# Interface edits in a minibinder against a Pseudomonas YdaS family protein

The target was a YdaS family helix-turn-helix protein from Pseudomonas. Its site centred on a leucine-rich helix with charged residues at its edges, the following loop and a neighbouring helical segment. All effects on binding, like the structures behind them, were predictions and may be mistaken.

Target sequence: MTNIFSSLVDFFGGQVSTAKALGVTQGTVSGWTRGVHGCSADVALLAQLKTAGRFTAAQLRPSLADSLPTLDQTLTQSDEDDQSANTAVISSSAEGVSP

Starting binder, 94 residues: SSEEEEEEEKKLKRAFALVRKELKEILKNPKSSKRYKRIAKRILEAVDESEEFVKNSPYPYKEALKNLRQAFIIFKKEFGGEGPEKFIERVLNN

Predicted complex (target, then binder):
Amino acid sequence: MTNIFSSLVDFFGGQVSTAKALGVTQGTVSGWTRGVHGCSADVALLAQLKTAGRFTAAQLRPSLADSLPTLDQTLTQSDEDDQSANTAVISSSAEGVSP
Amino acid sequence: SSEEEEEEEKKLKRAFALVRKELKEILKNPKSSKRYKRIAKRILEAVDESEEFVKNSPYPYKEALKNLRQAFIIFKKEFGGEGPEKFIERVLNN
Repeated sequence: MTNIFSSLVDFFGGQVSTAKALGVTQGTVSGWTRGVHGCSADVALLAQLKTAGRFTAAQLRPSLADSLPTLDQTLTQSDEDDQSANTAVISSSAEGVSP
Repeated sequence: SSEEEEEEEKKLKRAFALVRKELKEILKNPKSSKRYKRIAKRILEAVDESEEFVKNSPYPYKEALKNLRQAFIIFKKEFGGEGPEKFIERVLNN
């Protein structure tokens, strides 16, 4: 069974490196990978920033996903951010810029 | 394609500058709690590291911008103090 914290540890190259990067103890990191403890909100944010988004704070601490509802991302449920509108515009704007 | 990359890089530079400015305002504000300042300082350090990482690697600017915006929104909601109404008013007022 692999959890997200095992993947985070792999990213940093080991538990010692992870602890150093995030300003926590190696024992804290070990507790994450064993499922004994959760990750605090501030450390989850640091991890998102220090991994440049390869791990998000909401992945590491799922309750933080509730902090994003102002963007209505659940209603859109699209990675493309209304790409259907862009597709329609591309089709319609052939008159402006034609290949 | 290099014109699109230049525009995305410019957007990203502006986003880093704005986030950094907001964090520094927290650190300078005597109304900010000691805990809020402590977290803001750690986040500012991570923001600086993120910017250096993006500059020194072929990291997609669109993803970096998304990551930074998400992180800052979560930061303000989780640790921003008096609640989202005051934060929203400050942003909208300026």

In the starting model, binder helices 2 and 3 covered target Leu45 and Leu49 with Ile43, Ala46, Val47, Ala71, Ile74 and Phe79. Beside this nonpolar core, binder Arg42 and Glu49 formed salt bridges with target Asp42 and Lys50, respectively. A script chose the edits, and each mutant was made from and compared with the running best, initially the starting binder.

## A46Y/V47R/E49M

Predicted binding was greatly reduced. Binder Ala46 and Val47 had rested against target Leu49, while binder Glu49 paired with target Lys50. The mutant could not be placed reliably, so its contacts were unknown, but a bulky ring and a long charged side chain probably fitted poorly against the leucine.

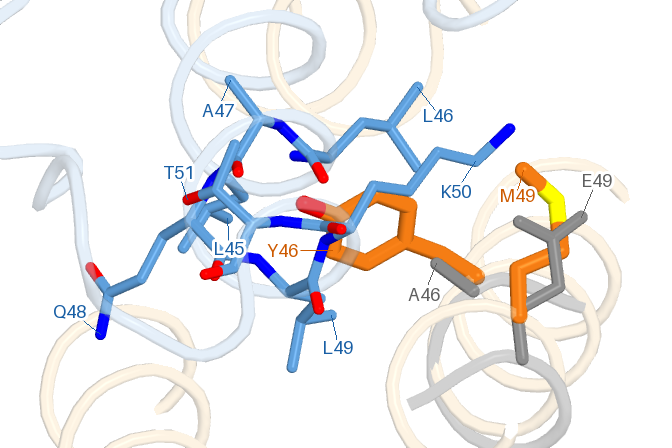
A46Y and E49M overlaid on the earlier pose near target Leu46, Leu49 and Lys50, with old side chains gray, new ones orange and target residues blue. Throughout, dashed lines are the polar contacts of just the one model drawn; the text counts only contacts that most of the models share.

## A46M/E49T/I73E

This mutant ranked far lower and had no dependable pose. It enlarged binder Ala46, removed the acid facing target Lys50 and put a charge where binder Ile73 had met target Leu68. Crowding, a lost salt bridge or a mismatched charge could each have contributed.

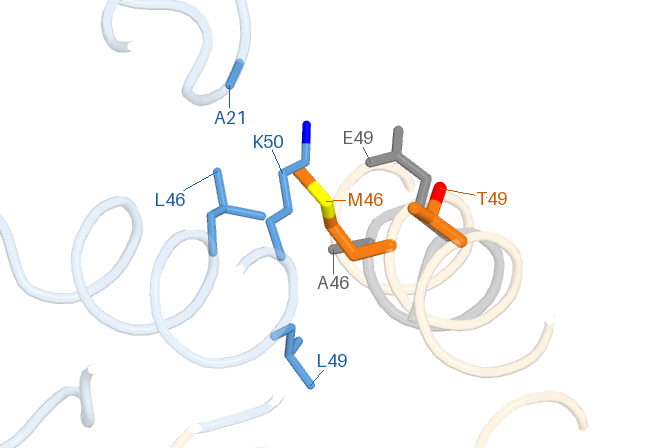
A46M and E49T overlaid on the earlier pose beside target Leu46, Leu49 and Lys50.

## I39A/F75I

These edits were predicted to weaken binding severely, leaving the pose uncertain. Binder Ile39 and Phe75 had only grazed target Asp42 and Leu45, respectively, so direct contacts did not explain the loss. The smaller side chains may have loosened the packing that held helices 2 and 3 together.

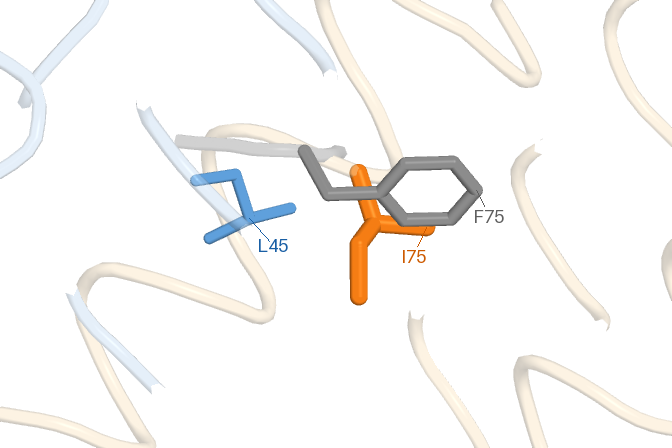
F75I beside target Leu45.

## E49Y/N67S/V91N

Predicted binding was improved, and this mutant became the running best. Binder Tyr49 lay against target Lys50 in place of the salt bridge; an aromatic ring can cover the nonpolar stem of a lysine. Binder Ser67 kept the asparagine's hydrogen bonds to target Gln48 and the Gly53 backbone with a shorter side chain, while binder position 91 had no stable target contact before or after.

The pose shifted, bringing binder Phe53 onto target Phe11 and letting binder Lys77 hydrogen-bond to the backbone of target Ser67. The gain could not be assigned to one edit.

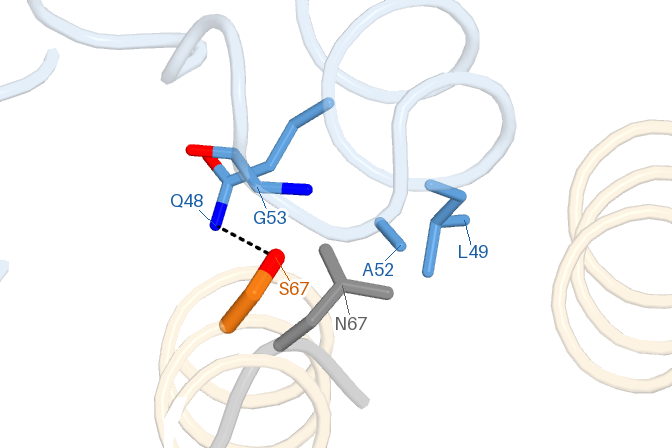
N67S with target Gln48, Leu49, Ala52 and Gly53.

## R42I/Q70H/F75Y

The mutant ranked far lower, and its placement was unreliable. Binder Arg42 had formed a salt bridge with target Asp42 and a hydrogen bond to the target Leu22 backbone, neither of which an isoleucine side chain can make. Replacing binder Gln70, against target Leu68, and adding a hydroxyl to binder Phe75 may also have mattered.

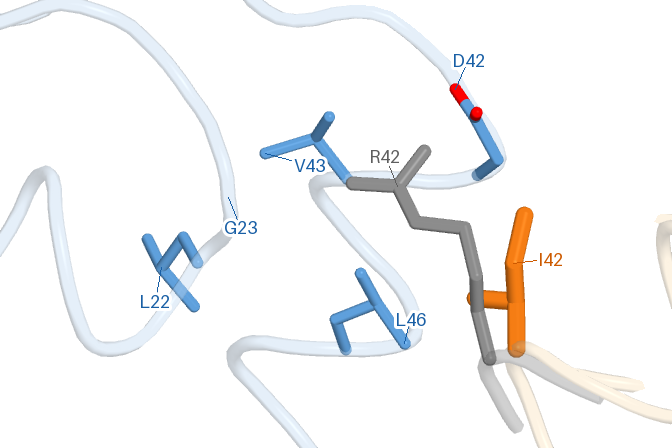
R42I overlaid on the earlier pose near target Leu22, Asp42 and Leu46.

## I43V/S50Q

Predicted binding was reduced. Binder Ile43 had spanned target Leu45 and Leu49, whereas the shorter valine reached only Leu49. Binder Gln50 touched target Leu49 and Ala52 but lacked the serine's hydrogen bond to the Leu49 backbone. The new packing apparently did not compensate for these losses.

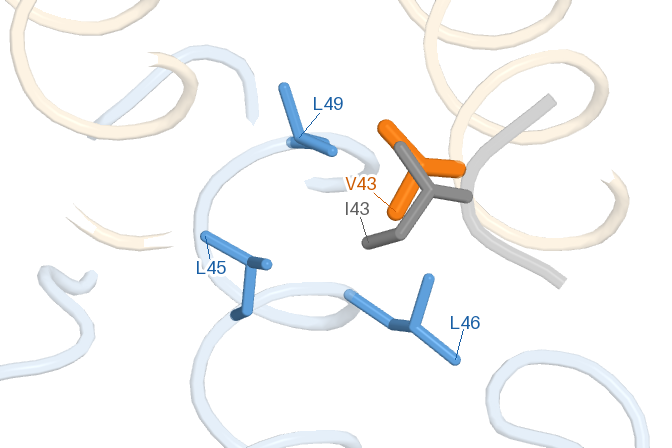
I43V with target Leu45, Leu46 and Leu49.

## K62E/I73T/F75I

This set was predicted to weaken binding greatly. Binder position 62 remained without a stable contact, position 73 moved from target Pro69 to Leu68, and binder Ile75 met target Leu45 more fully than the phenylalanine had. However, binder Ile43 and Ala71 both lost target Leu49, and binder Ser67 lost its hydrogen bond to target Gly53, suggesting a disturbed interface core.

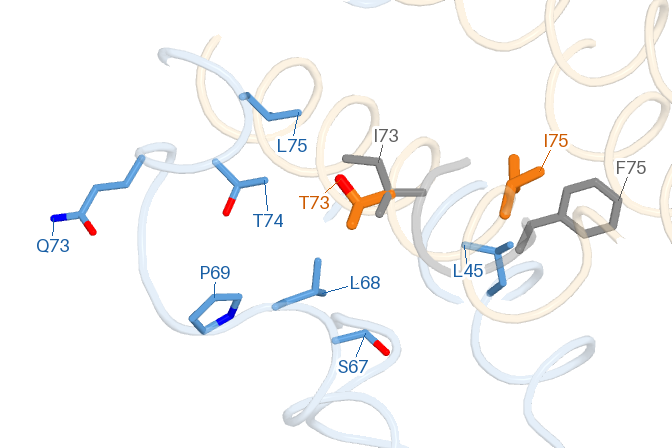
I73T and F75I with target Leu45, Leu68 and Pro69.

## A71F/I74K/E78N

Predicted binding was sharply reduced, and no trustworthy pose emerged. Binder Ala71 had sat against target Gln48 and Leu49, and binder Ile74 among target Leu45, Leu64 and Leu68. A large ring and a charge were probably hard to accommodate there. The shorter binder Asn78 may also have missed target Ser67, the glutamate's hydrogen-bond partner.

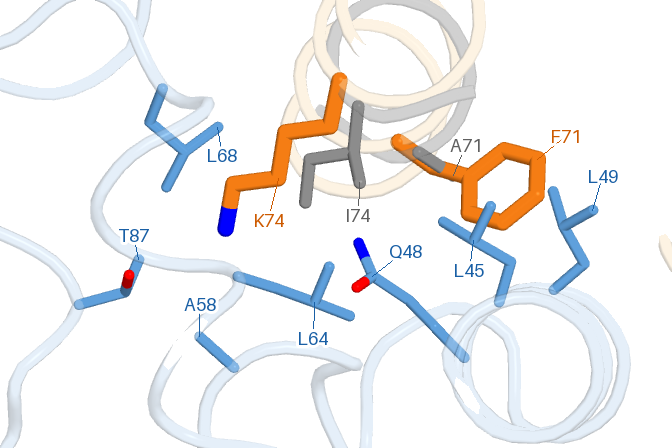
I74K and A71F overlaid on the earlier pose among target Leu45, Gln48, Leu49, Leu64 and Leu68.

## E7K/E8Y/I73L

This mutant ranked higher and was carried forward as the running best. Binder position 73 stayed hydrophobic but exchanged target Pro69 for Leu71, which binder Ile74 also reached in the shifted pose. Binder Phe53 gained target Thr51, and binder Tyr59 gained a hydrogen bond to the target Arg54 backbone.

In helix 1, where neither glutamate had held a contact, binder Lys7 still had no stable partner and Tyr8 just brushed target Asp79. Broader packing plausibly helped, although no edit was isolated.

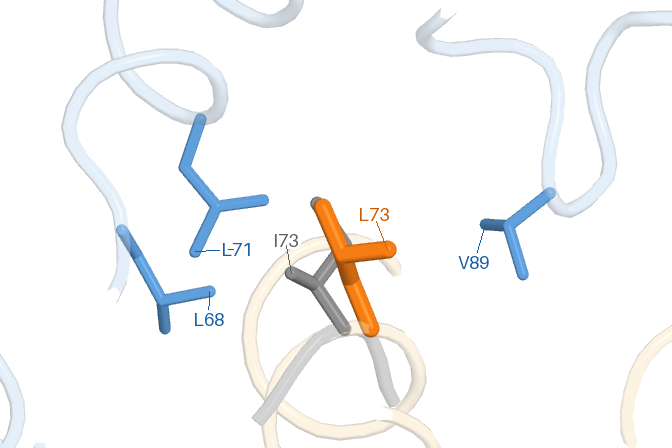
I73L near target Leu68 and Leu71, with the old binder overlaid on the new pose.

## R42Q/A71V/E78Q

These edits were predicted to weaken binding. Binder Gln42 retained target Leu46 but lost the hydrogen bond to the Leu22 backbone. Binder Val71 added target Leu45, and binder Gln78 kept the glutamate's contacts while adding target Ala41. The pose moved, undoing the recent gains at binder Phe53, Tyr59 and Ile74. New contacts, including a salt bridge from binder Arg38 to target Asp42, apparently did not offset this.

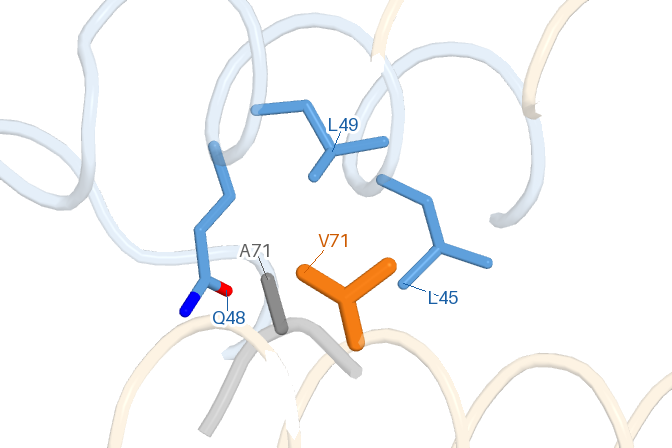
A71V with target Leu45, Gln48 and Leu49.

## R14W/I43M/K66Y

Predicted binding was essentially unchanged, and the edits were not kept. Binder Met43 preserved the isoleucine's nonpolar contact with target Leu49, while binder positions 14 and 66 only skimmed the target before and after. A shift separated binder Phe53 from target Thr51 without evident net cost.

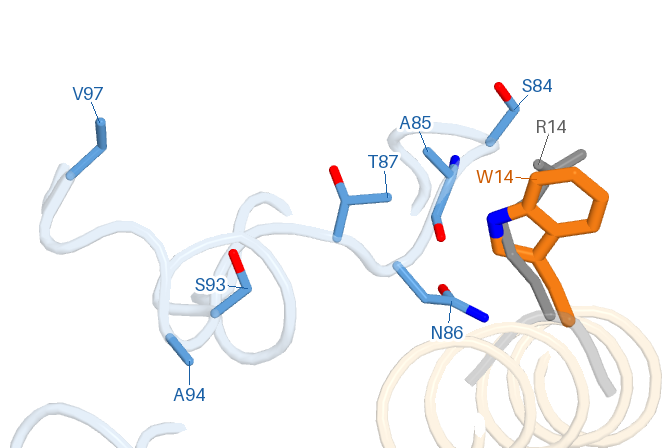
R14W near target Asn86, Thr87 and Ser93.

## R42M/Y59H

The pair ranked lower. Binder Met42 still covered target Leu46 but could not donate the hydrogen bond to Leu22. Binder Tyr59 had lain against target Ala52 and Arg54 and hydrogen-bonded to both backbones, whereas histidine made no lasting contact. Binder Phe79 also lost target Leu45. Either edit could have been responsible.

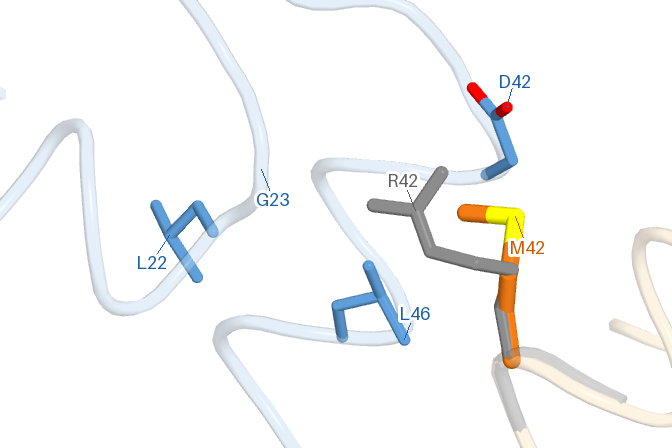
R42M with target Leu22, Gly23, Asp42 and Leu46.

## Y59F/R69H/L73P

Predicted binding was reduced. Binder Phe59 stayed against target Ala52 and Arg54 but, lacking a hydroxyl, lost the hydrogen bonds. Binder positions 69 and 73 lost target Leu75 and Leu71, respectively. Proline may also have distorted helix 3, consistent with contacts lost at binder Ala71 and Ile74.

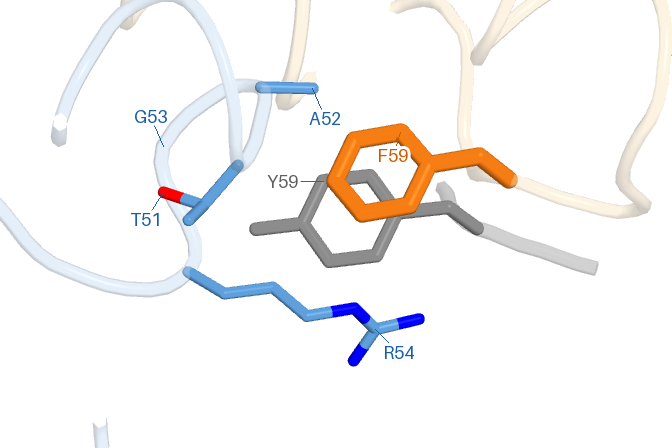
Y59F beside target Thr51, Ala52, Gly53 and Arg54.

## A46E/A71H/E78A

This mutant ranked far lower. Both former alanines gained polar contacts: binder Glu46 paired with target Lys50, and binder His71 hydrogen-bonded to the target Leu45 backbone. Yet binder Ala78 lost target Leu64 and Ser67, and binder Arg42 lost target Leu22 and Leu46 as the pose shifted. The larger central side chains may have pushed the binder off these anchors.

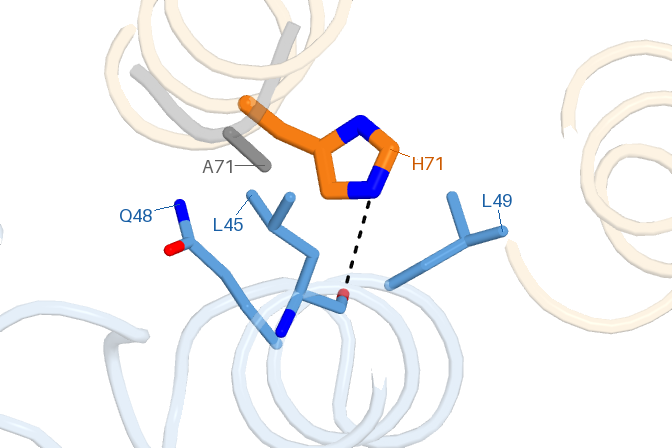
A71H with target Leu45, Gln48 and Leu49.

## K11R/L18I/E63D

Predicted binding was about unchanged, so the running best stood. Binder Arg11 newly grazed target Asp79 and Asp82, binder position 18 had no stable contact either way, and binder Asp63 gave up a marginal one with target Ala52. Conservative changes at the periphery seemed tolerated, although the pose moved and binder Ile74 and Lys77 lost contacts.

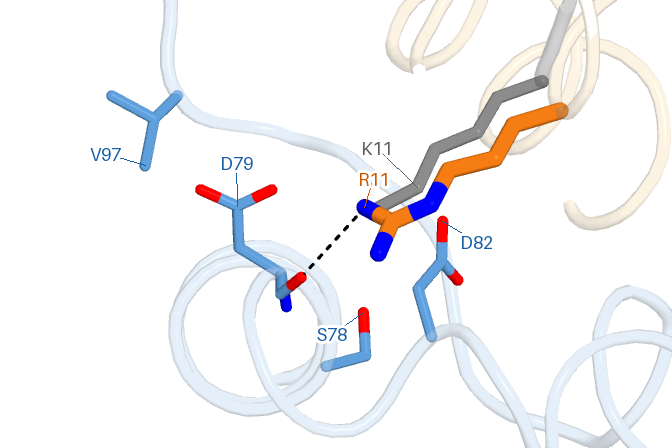
K11R near target Asp79 and Asp82.

## A64I/K66F

These edits were predicted to strengthen binding and were kept. Binder Ile64 settled against target Ala52, which the alanine had scarcely reached, while binder Phe66 lost the lysine's faint contact with target Leu75.

In the adjusted pose, binder Glu63 formed a salt bridge with target Arg54 and binder Gln70 met target Leu68 and Pro69, although binder Phe53 lost target Thr51 and binder Tyr59 lost its Ala52 packing and Arg54 hydrogen bond. Filling the space beside target Ala52 was a plausible benefit, but the edits were not tested separately.

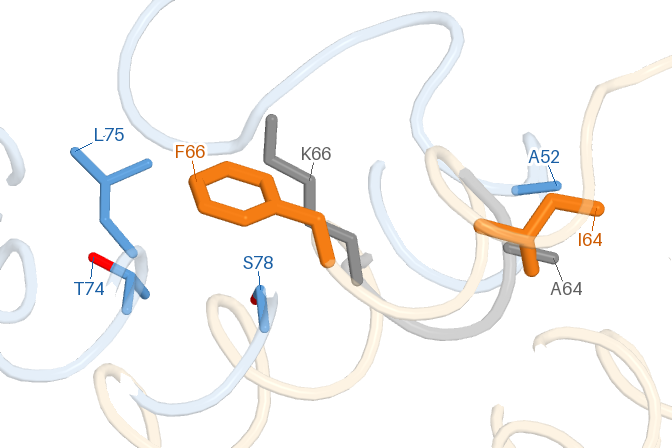
K66F and A64I with target Ala52 and Leu75.

## The final design

The overall best combined E7K/E8Y/E49Y/A64I/K66F/N67S/I73L/V91N. It ranked far higher than the start, and its interface was predicted with confidence.

Final sequence: SSEEEEKYEKKLKRAFALVRKELKEILKNPKSSKRYKRIAKRILEAVDYSEEFVKNSPYPYKEILFSLRQAFLIFKKEFGGEGPEKFIERNLNN

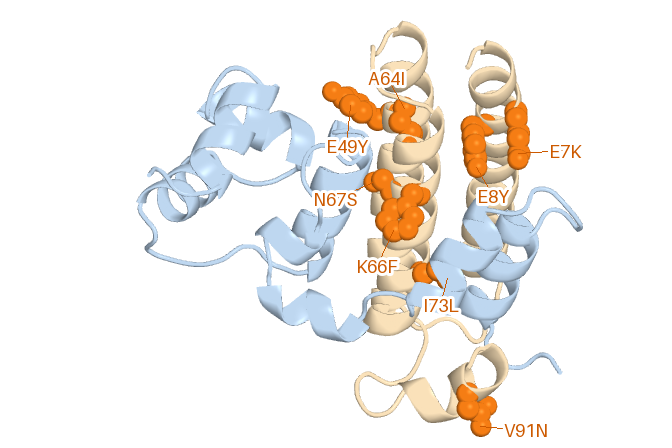
The final complex, with the target pale blue, the binder pale orange and side chains that differ from the start as orange spheres.

## What this target wants from a binder

Because edits always came in groups, preferences at single positions were inferred. The predictions favored a close nonpolar fit over target Leu45, Leu49, Leu64 and Leu68: alanine at binder positions 46 and 71, surrounded by hydrophobic residues at 43, 47, 73, 74 and 79, with Phe75 retained, possibly as internal support. Binder Tyr49, Phe53, Tyr59 and Ile64 extended this cover over target Lys50, Ala52 and Arg54.

Around that core, the predictions favored polar anchors: binder Arg42 for target Asp42 and the Leu22 backbone, binder Ser50 for the target Leu49 backbone, binder Ser67 for target Gln48 and Gly53, and binder Glu78 for target Ser67. They argued against enlarging binder positions 46 or 71, replacing Arg42 or Phe75, removing the Tyr59 hydroxyl, putting a polar residue or proline at 73, or placing a charge at 74. Extra local contacts did not improve predicted binding when the core packing or the Arg42 anchor was lost.